A tryptophan on a helix of the endoribonuclease YbeY is the landmark of the site considered here, which also takes in nearby strands and loops. The binder is a nanobody, numbered sequentially along its chain rather than by an antibody scheme. Every structure and every effect on binding described here comes from computation, not from experiment.

Target sequence: MSDDGPRPSPGNVPAGTALDIDVVRHDGAWAERGIGDAMVELAAHAALAVAPPLKDARYELTIVLTDDAEIGQLNRTWRGKDQPTNVLSFPAGDIPHGAEGAENAVHGGCVPLGDVVIAFETTEAEAAEKAITLPDHVSHLVVHGTLHLLGFDHLDDAEAEQMEGLERQALASLGISDPYADDDDPAADRGTDGKAGLAEIV

Starting nanobody: EVQLVESGGGLVQTGDSLRLSCAASGSTARISGAAWFRQAPGKQRELVARVNAGGEANYADFAKVRFTISRDTAKQTVYLQMSSLRPEDTAVYYCAVLLRARVYWGQGTQVTVSS

At the start, the nanobody's Ala35, Arg50 and Leu98 gather around that tryptophan, the target's Trp78. Each step is compared with the current lead, the best design up to that point.

## Step 1: Arg102

Glutamine in place of Arg102, in CDR3, is computed to be neutral. The arginine rests against the target's His26, which glutamine only grazes, so that contact seems to contribute little. The current lead keeps arginine.

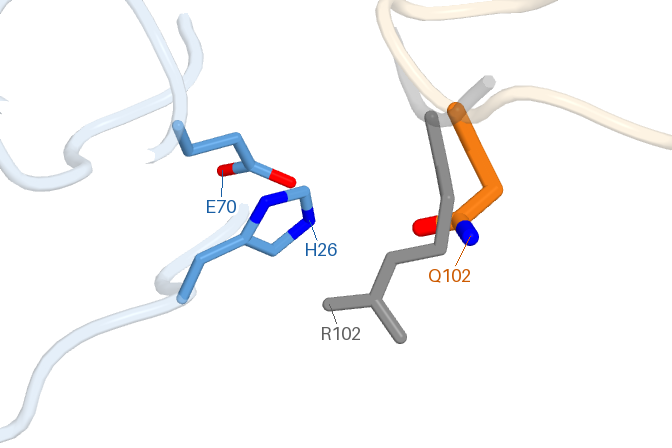
Glutamine (orange) in place of Arg102 (gray), with the target's His26 and Glu70 in blue. In every panel, a dashed line is a polar contact in that particular model; the discussion ignores those that don't recur across predictions.

## Step 2: Ala35

Isoleucine in place of Ala35, in CDR1, is computed to be unfavorable. Alanine's methyl group sits against the target's Trp78, and the variant cannot be placed reliably on YbeY. There may be too little room for a larger side chain.

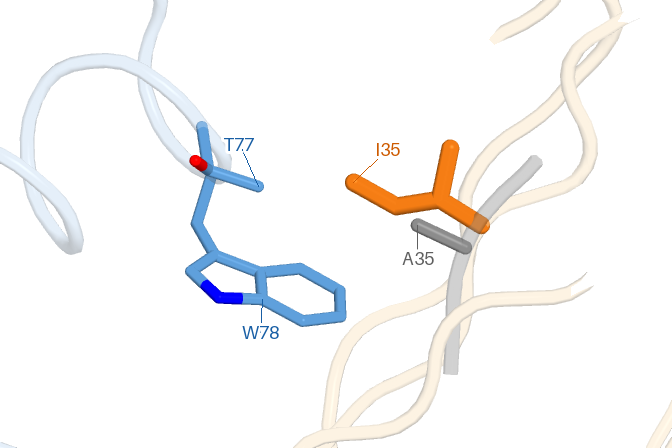
Isoleucine in place of Ala35, with the target's Thr77 and Trp78.

## Step 3: Ala35

Valine in place of Ala35 is also computed to be unfavorable, and its placement is uncertain. Even two extra carbons seem too many beside the target's Trp78, suggesting that fit matters more here than hydrophobicity.

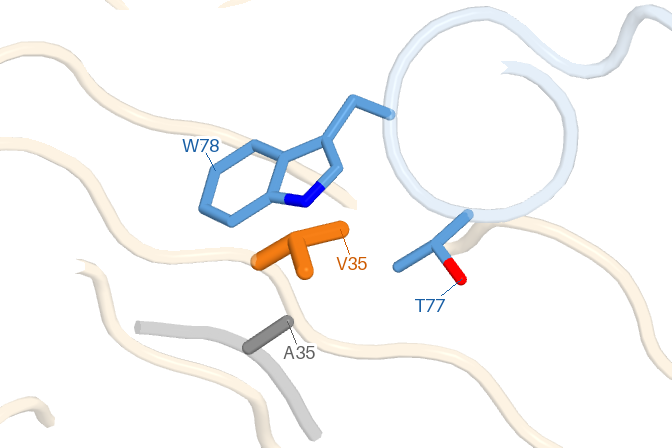
Valine in place of Ala35, with the target's Thr77 and Trp78.

## Step 4: Arg30, Ala35, Ala101

Tyrosine in place of Arg30, asparagine in place of Ala35 and leucine in place of Ala101 are together computed to be strongly unfavorable. The original residues meet the target at Pro112, at Trp78, and at Val64 and Asp115, respectively. No dependable pose emerges, and this step alone cannot separate the three effects.

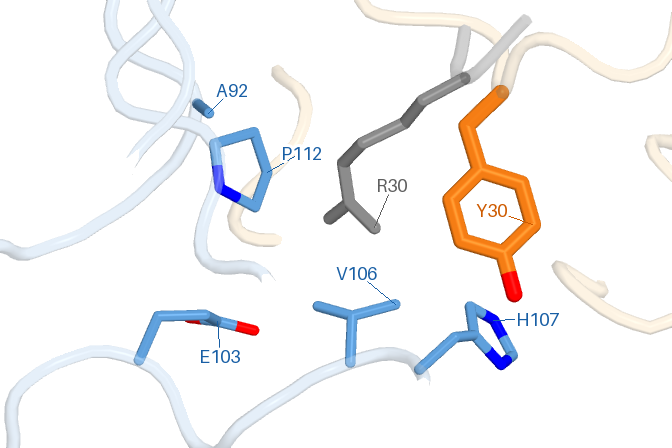
Tyrosine in place of Arg30, laid onto the earlier design's pose, with the target's Ala92, His107 and Pro112.

## Step 5: Arg50, Arg100, Ala101

With histidine in place of Arg50, alanine in place of Arg100 and proline in place of Ala101, the computed result is strongly unfavorable. In the current lead, Arg50 of CDR2 hydrogen-bonds to the backbone of the target's Trp78, and Arg100 forms a salt bridge with its Asp22. The new contacts are uncertain, but alanine cannot form that bridge, histidine has less reach, and proline restricts the backbone.

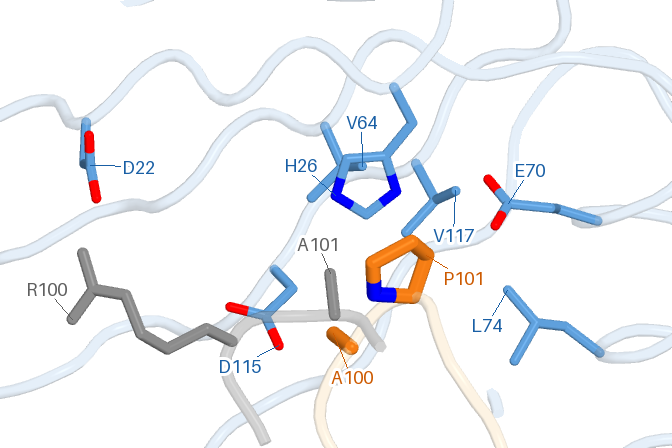
Alanine in place of Arg100 and proline in place of Ala101, with the target's Asp22, Val64 and Asp115.

## Step 6: Arg102

Leucine in place of Arg102 is computed to be unfavorable and leaves the pose in doubt. Since glutamine is tolerated, reduced contact with the target's His26 is a poor explanation. The position may prefer a polar side chain.

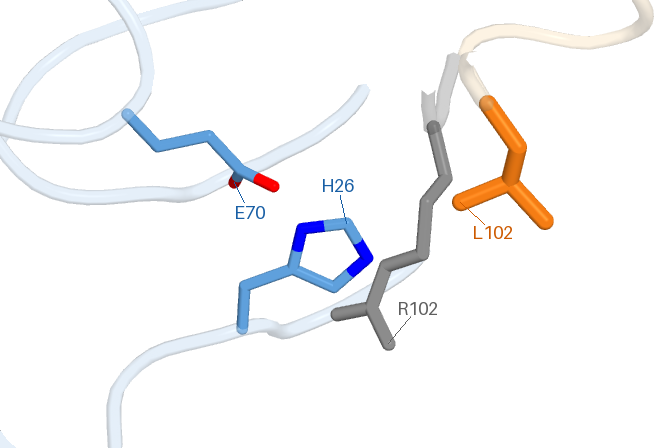
Leucine in place of Arg102, with the target's His26 and Glu70.

## Step 7: Arg30, Ala53, Val103

Combining lysine in place of Arg30, isoleucine in place of Ala53 and proline in place of Val103 is computed to be strongly unfavorable. Beforehand, Arg30 and Ala53 lie against the target's Pro112 and Ala92, while Val103 brushes its Leu74 and Trp78. Crowding or a distorted CDR3 is possible, but without a trustworthy pose the cause stays open.

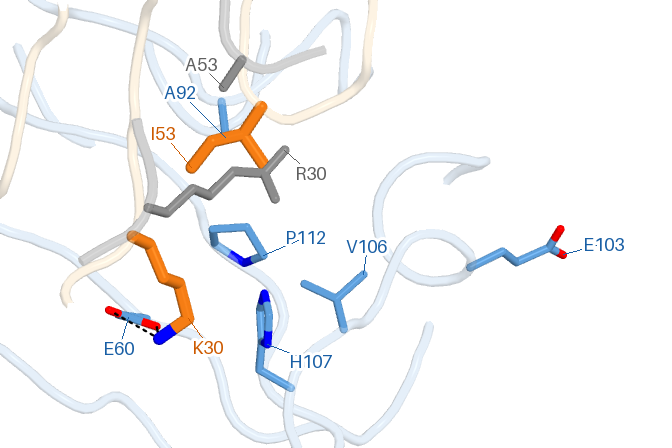
Lysine in place of Arg30 and isoleucine in place of Ala53, with the target's Ala92 and Pro112.

## Step 8: Gly33, Ala35, Glu56

Methionine in place of Gly33, tyrosine in place of Ala35 and arginine in place of Glu56 are computed to be highly unfavorable as a set. Gly33 skims the target's Trp78, Ala35 presses on it, and Glu56 has no lasting contact. The variant's placement is unresolved. Steps 2 and 3 make the bulky tyrosine a suspect, though it is not isolated.

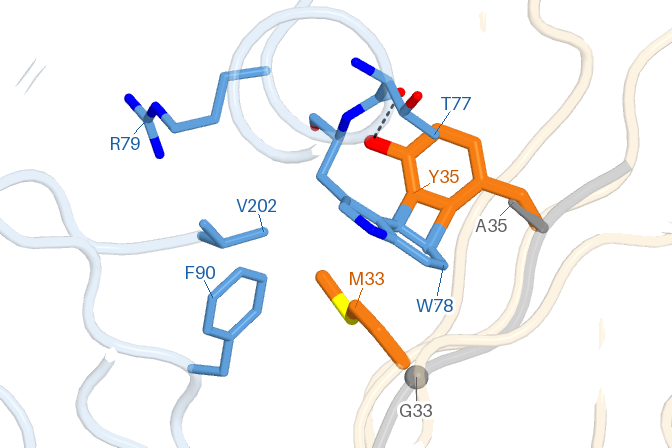
Methionine in place of Gly33 and tyrosine in place of Ala35, with the target's Trp78 and Phe90.

## Step 9: Ser32

Lysine in place of Ser32, in CDR1, is computed to be strongly unfavorable. Serine lightly touches the target's Pro91 and Asp115. One might expect lysine to pair with the aspartate, but no reliable pose supports this, and its long chain may not fit.

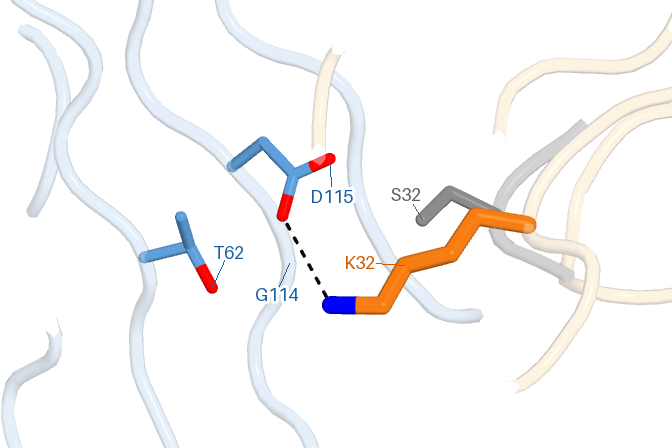
Lysine in place of Ser32, with the target's Thr62, Gly114 and Asp115.

## Step 10: Leu98

Arginine in place of Leu98, in CDR3, is computed to be unfavorable. Leucine nestles against the target's Trp78 and Phe90. Arginine's contacts are uncertain, but burying a charge among these rings probably costs more than it returns.

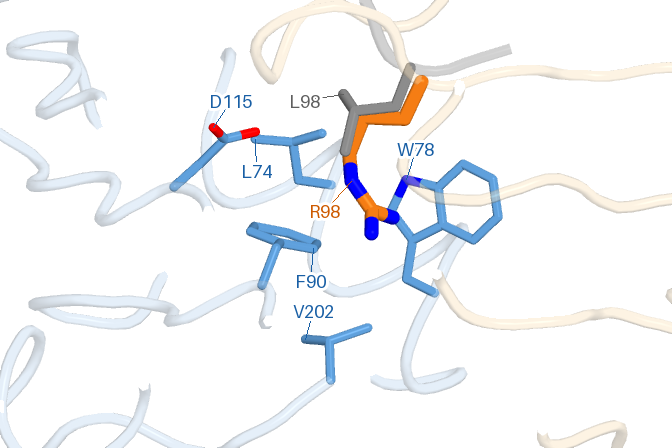
Arginine in place of Leu98, with the target's Trp78, Phe90 and Asp115.

## Step 11: Ser32

For phenylalanine in place of Ser32, the computed effect is unfavorable. Serine's light contacts give way to an ill-defined pose. Both a charged and an aromatic replacement fare worse, which points to limited space near the target's Pro91.

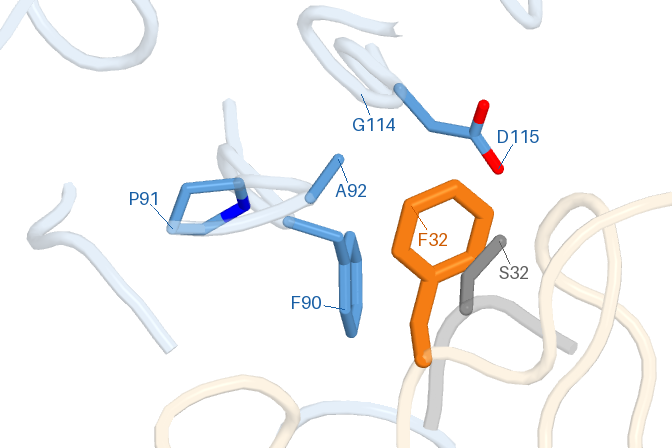
Phenylalanine in place of Ser32, with the target's Phe90, Pro91 and Asp115.

## Step 12: Ala101

On its own, leucine in place of Ala101 is computed to be strongly unfavorable. Alanine fits against the target's strand residues Val64 and Asp115, where leucine is probably too large, although the variant cannot be positioned with confidence. This substitution could suffice to explain step 4.

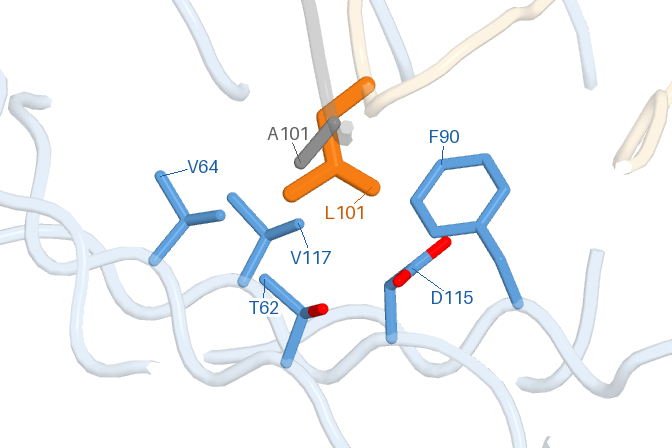
Leucine in place of Ala101, with the target's Val64 and Asp115.

## Step 13: Leu98

Tyrosine in place of Leu98 is computed to be strongly favorable, and the variant replaces the starting design as the current lead. Tyrosine keeps the contacts with the target's Trp78 and Phe90, adds Leu74 and Asp115, and hydrogen-bonds to that aspartate. Unlike arginine, it offers an uncharged ring tipped with a hydroxyl, which seems to suit a hydrophobic patch with an acidic edge.

Elsewhere, the nanobody's Ser32 gains a hydrogen bond to the backbone of the target's Pro91, and Ala53 settles against that proline. Ala101 loses its packing against the target's Val64 and Asp115.

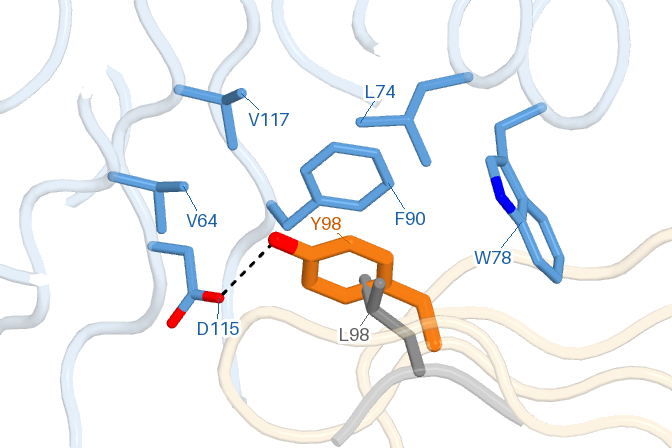
Tyrosine in place of Leu98, with the target's Leu74, Trp78, Phe90 and Asp115.

## Step 14: Arg30

Tyrosine in place of Arg30, in CDR1, is computed to be favorable and is carried forward. In the current lead the arginine lies against the target's Ala92. Tyrosine covers both Ala92 and Pro112, plausibly because a flat ring suits these nonpolar loop residues. The same substitution appears in step 4, a reminder that a combination's outcome need not describe each member.

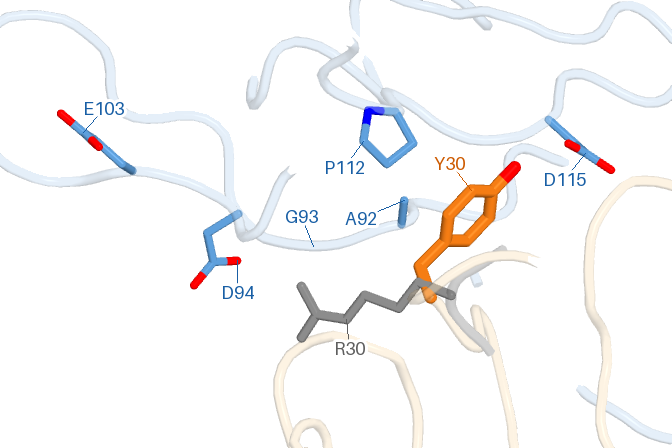
Tyrosine in place of Arg30, with the target's Ala92 and Pro112.

## Step 15: Thr28, Ala29, Gly33

Serine in place of Thr28, valine in place of Ala29 and glutamine in place of Gly33 are jointly computed to be favorable, and all three enter the current lead. Ser28 hydrogen-bonds to the target's His107, whereas threonine has no stable partner. Position 29 makes no lasting contact before or after.

Where glycine only skims Trp78, Gln33 lies against the target's Trp78, Phe90 and Val202 and hydrogen-bonds to the backbones of Pro91 and Val202. The nanobody's Ser32 and Ala53 also gain hydrogen bonds to the target backbone, at Ala92 and Val202, while Ser32 loses its packing against Phe90. Glutamine's contacts change most, but the benefit cannot be assigned to it alone.

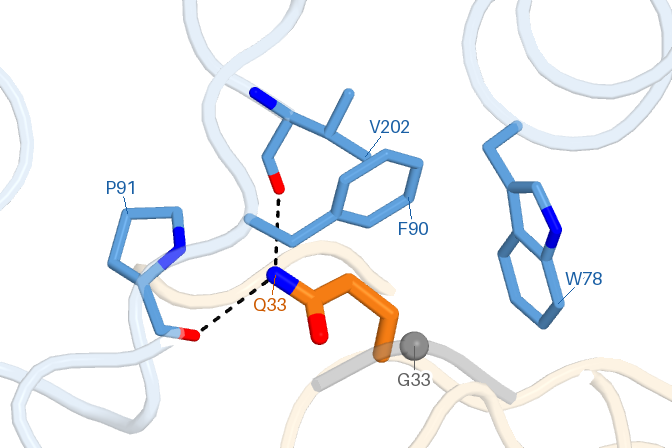
Glutamine in place of Gly33, with the target's Trp78, Phe90, Pro91 and Val202.

## Step 16: Ala101

Arginine in place of Ala101 is computed to be strongly unfavorable, so alanine stays. By now alanine touches the target's Val24 and hydrogen-bonds through its own backbone to Asp115. Arginine keeps both interactions, reaches the target's Thr62 and forms a salt bridge with Asp22, while the nanobody's Ser32 loses its hydrogen bond to Ala92. These contacts do not readily explain so large a setback. As with leucine, bulk may be the problem.

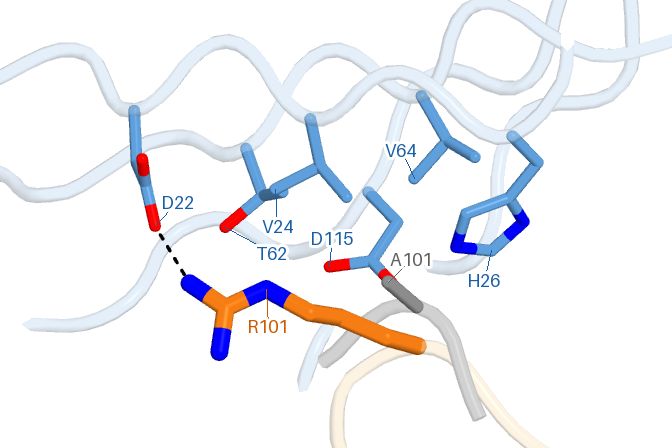
Arginine in place of Ala101, with the target's Asp22, Val24, Thr62 and Asp115.

## What the predictions favor

The best design carries Ser28, Val29, Tyr30, Gln33 and Tyr98. It has a confidently modelled interface and is predicted to bind far better than the starting nanobody.

Final sequence: EVQLVESGGGLVQTGDSLRLSCAASGSSVYISQAAWFRQAPGKQRELVARVNAGGEANYADFAKVRFTISRDTAKQTVYLQMSSLRPEDTAVYYCAVYLRARVYWGQGTQVTVSS

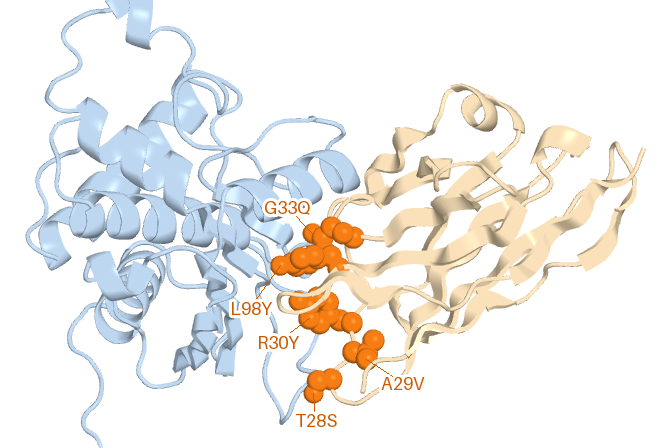
The final complex, with YbeY pale blue, the nanobody pale orange and the side chains that differ from the start as orange spheres.

The predictions favor a binder that surrounds the target's Trp78 and Phe90 and supplies hydrogen bonds around them. The clearest preference is tyrosine at position 98, which packs against both rings and bonds to Asp115. Tyrosine at 30 covers the target's Ala92 and Pro112. Glutamine at 33 and serine at 28, favored as part of a group, add polar contacts.

Retained residues complete the modelled interface: Phe37 meets the target's Thr77, Val103 its Trp78 and Ala53 its Pro91. Arg50 bonds to the target backbone at Trp78 and Arg79, and Arg100 now pairs with the target's Glu60.

The predictions favor keeping Ser32, Ala35 and Ala101 small and position 102 polar. They disfavor arginine at 98 and added bulk at those three small positions, even when a longer side chain offers a new salt bridge.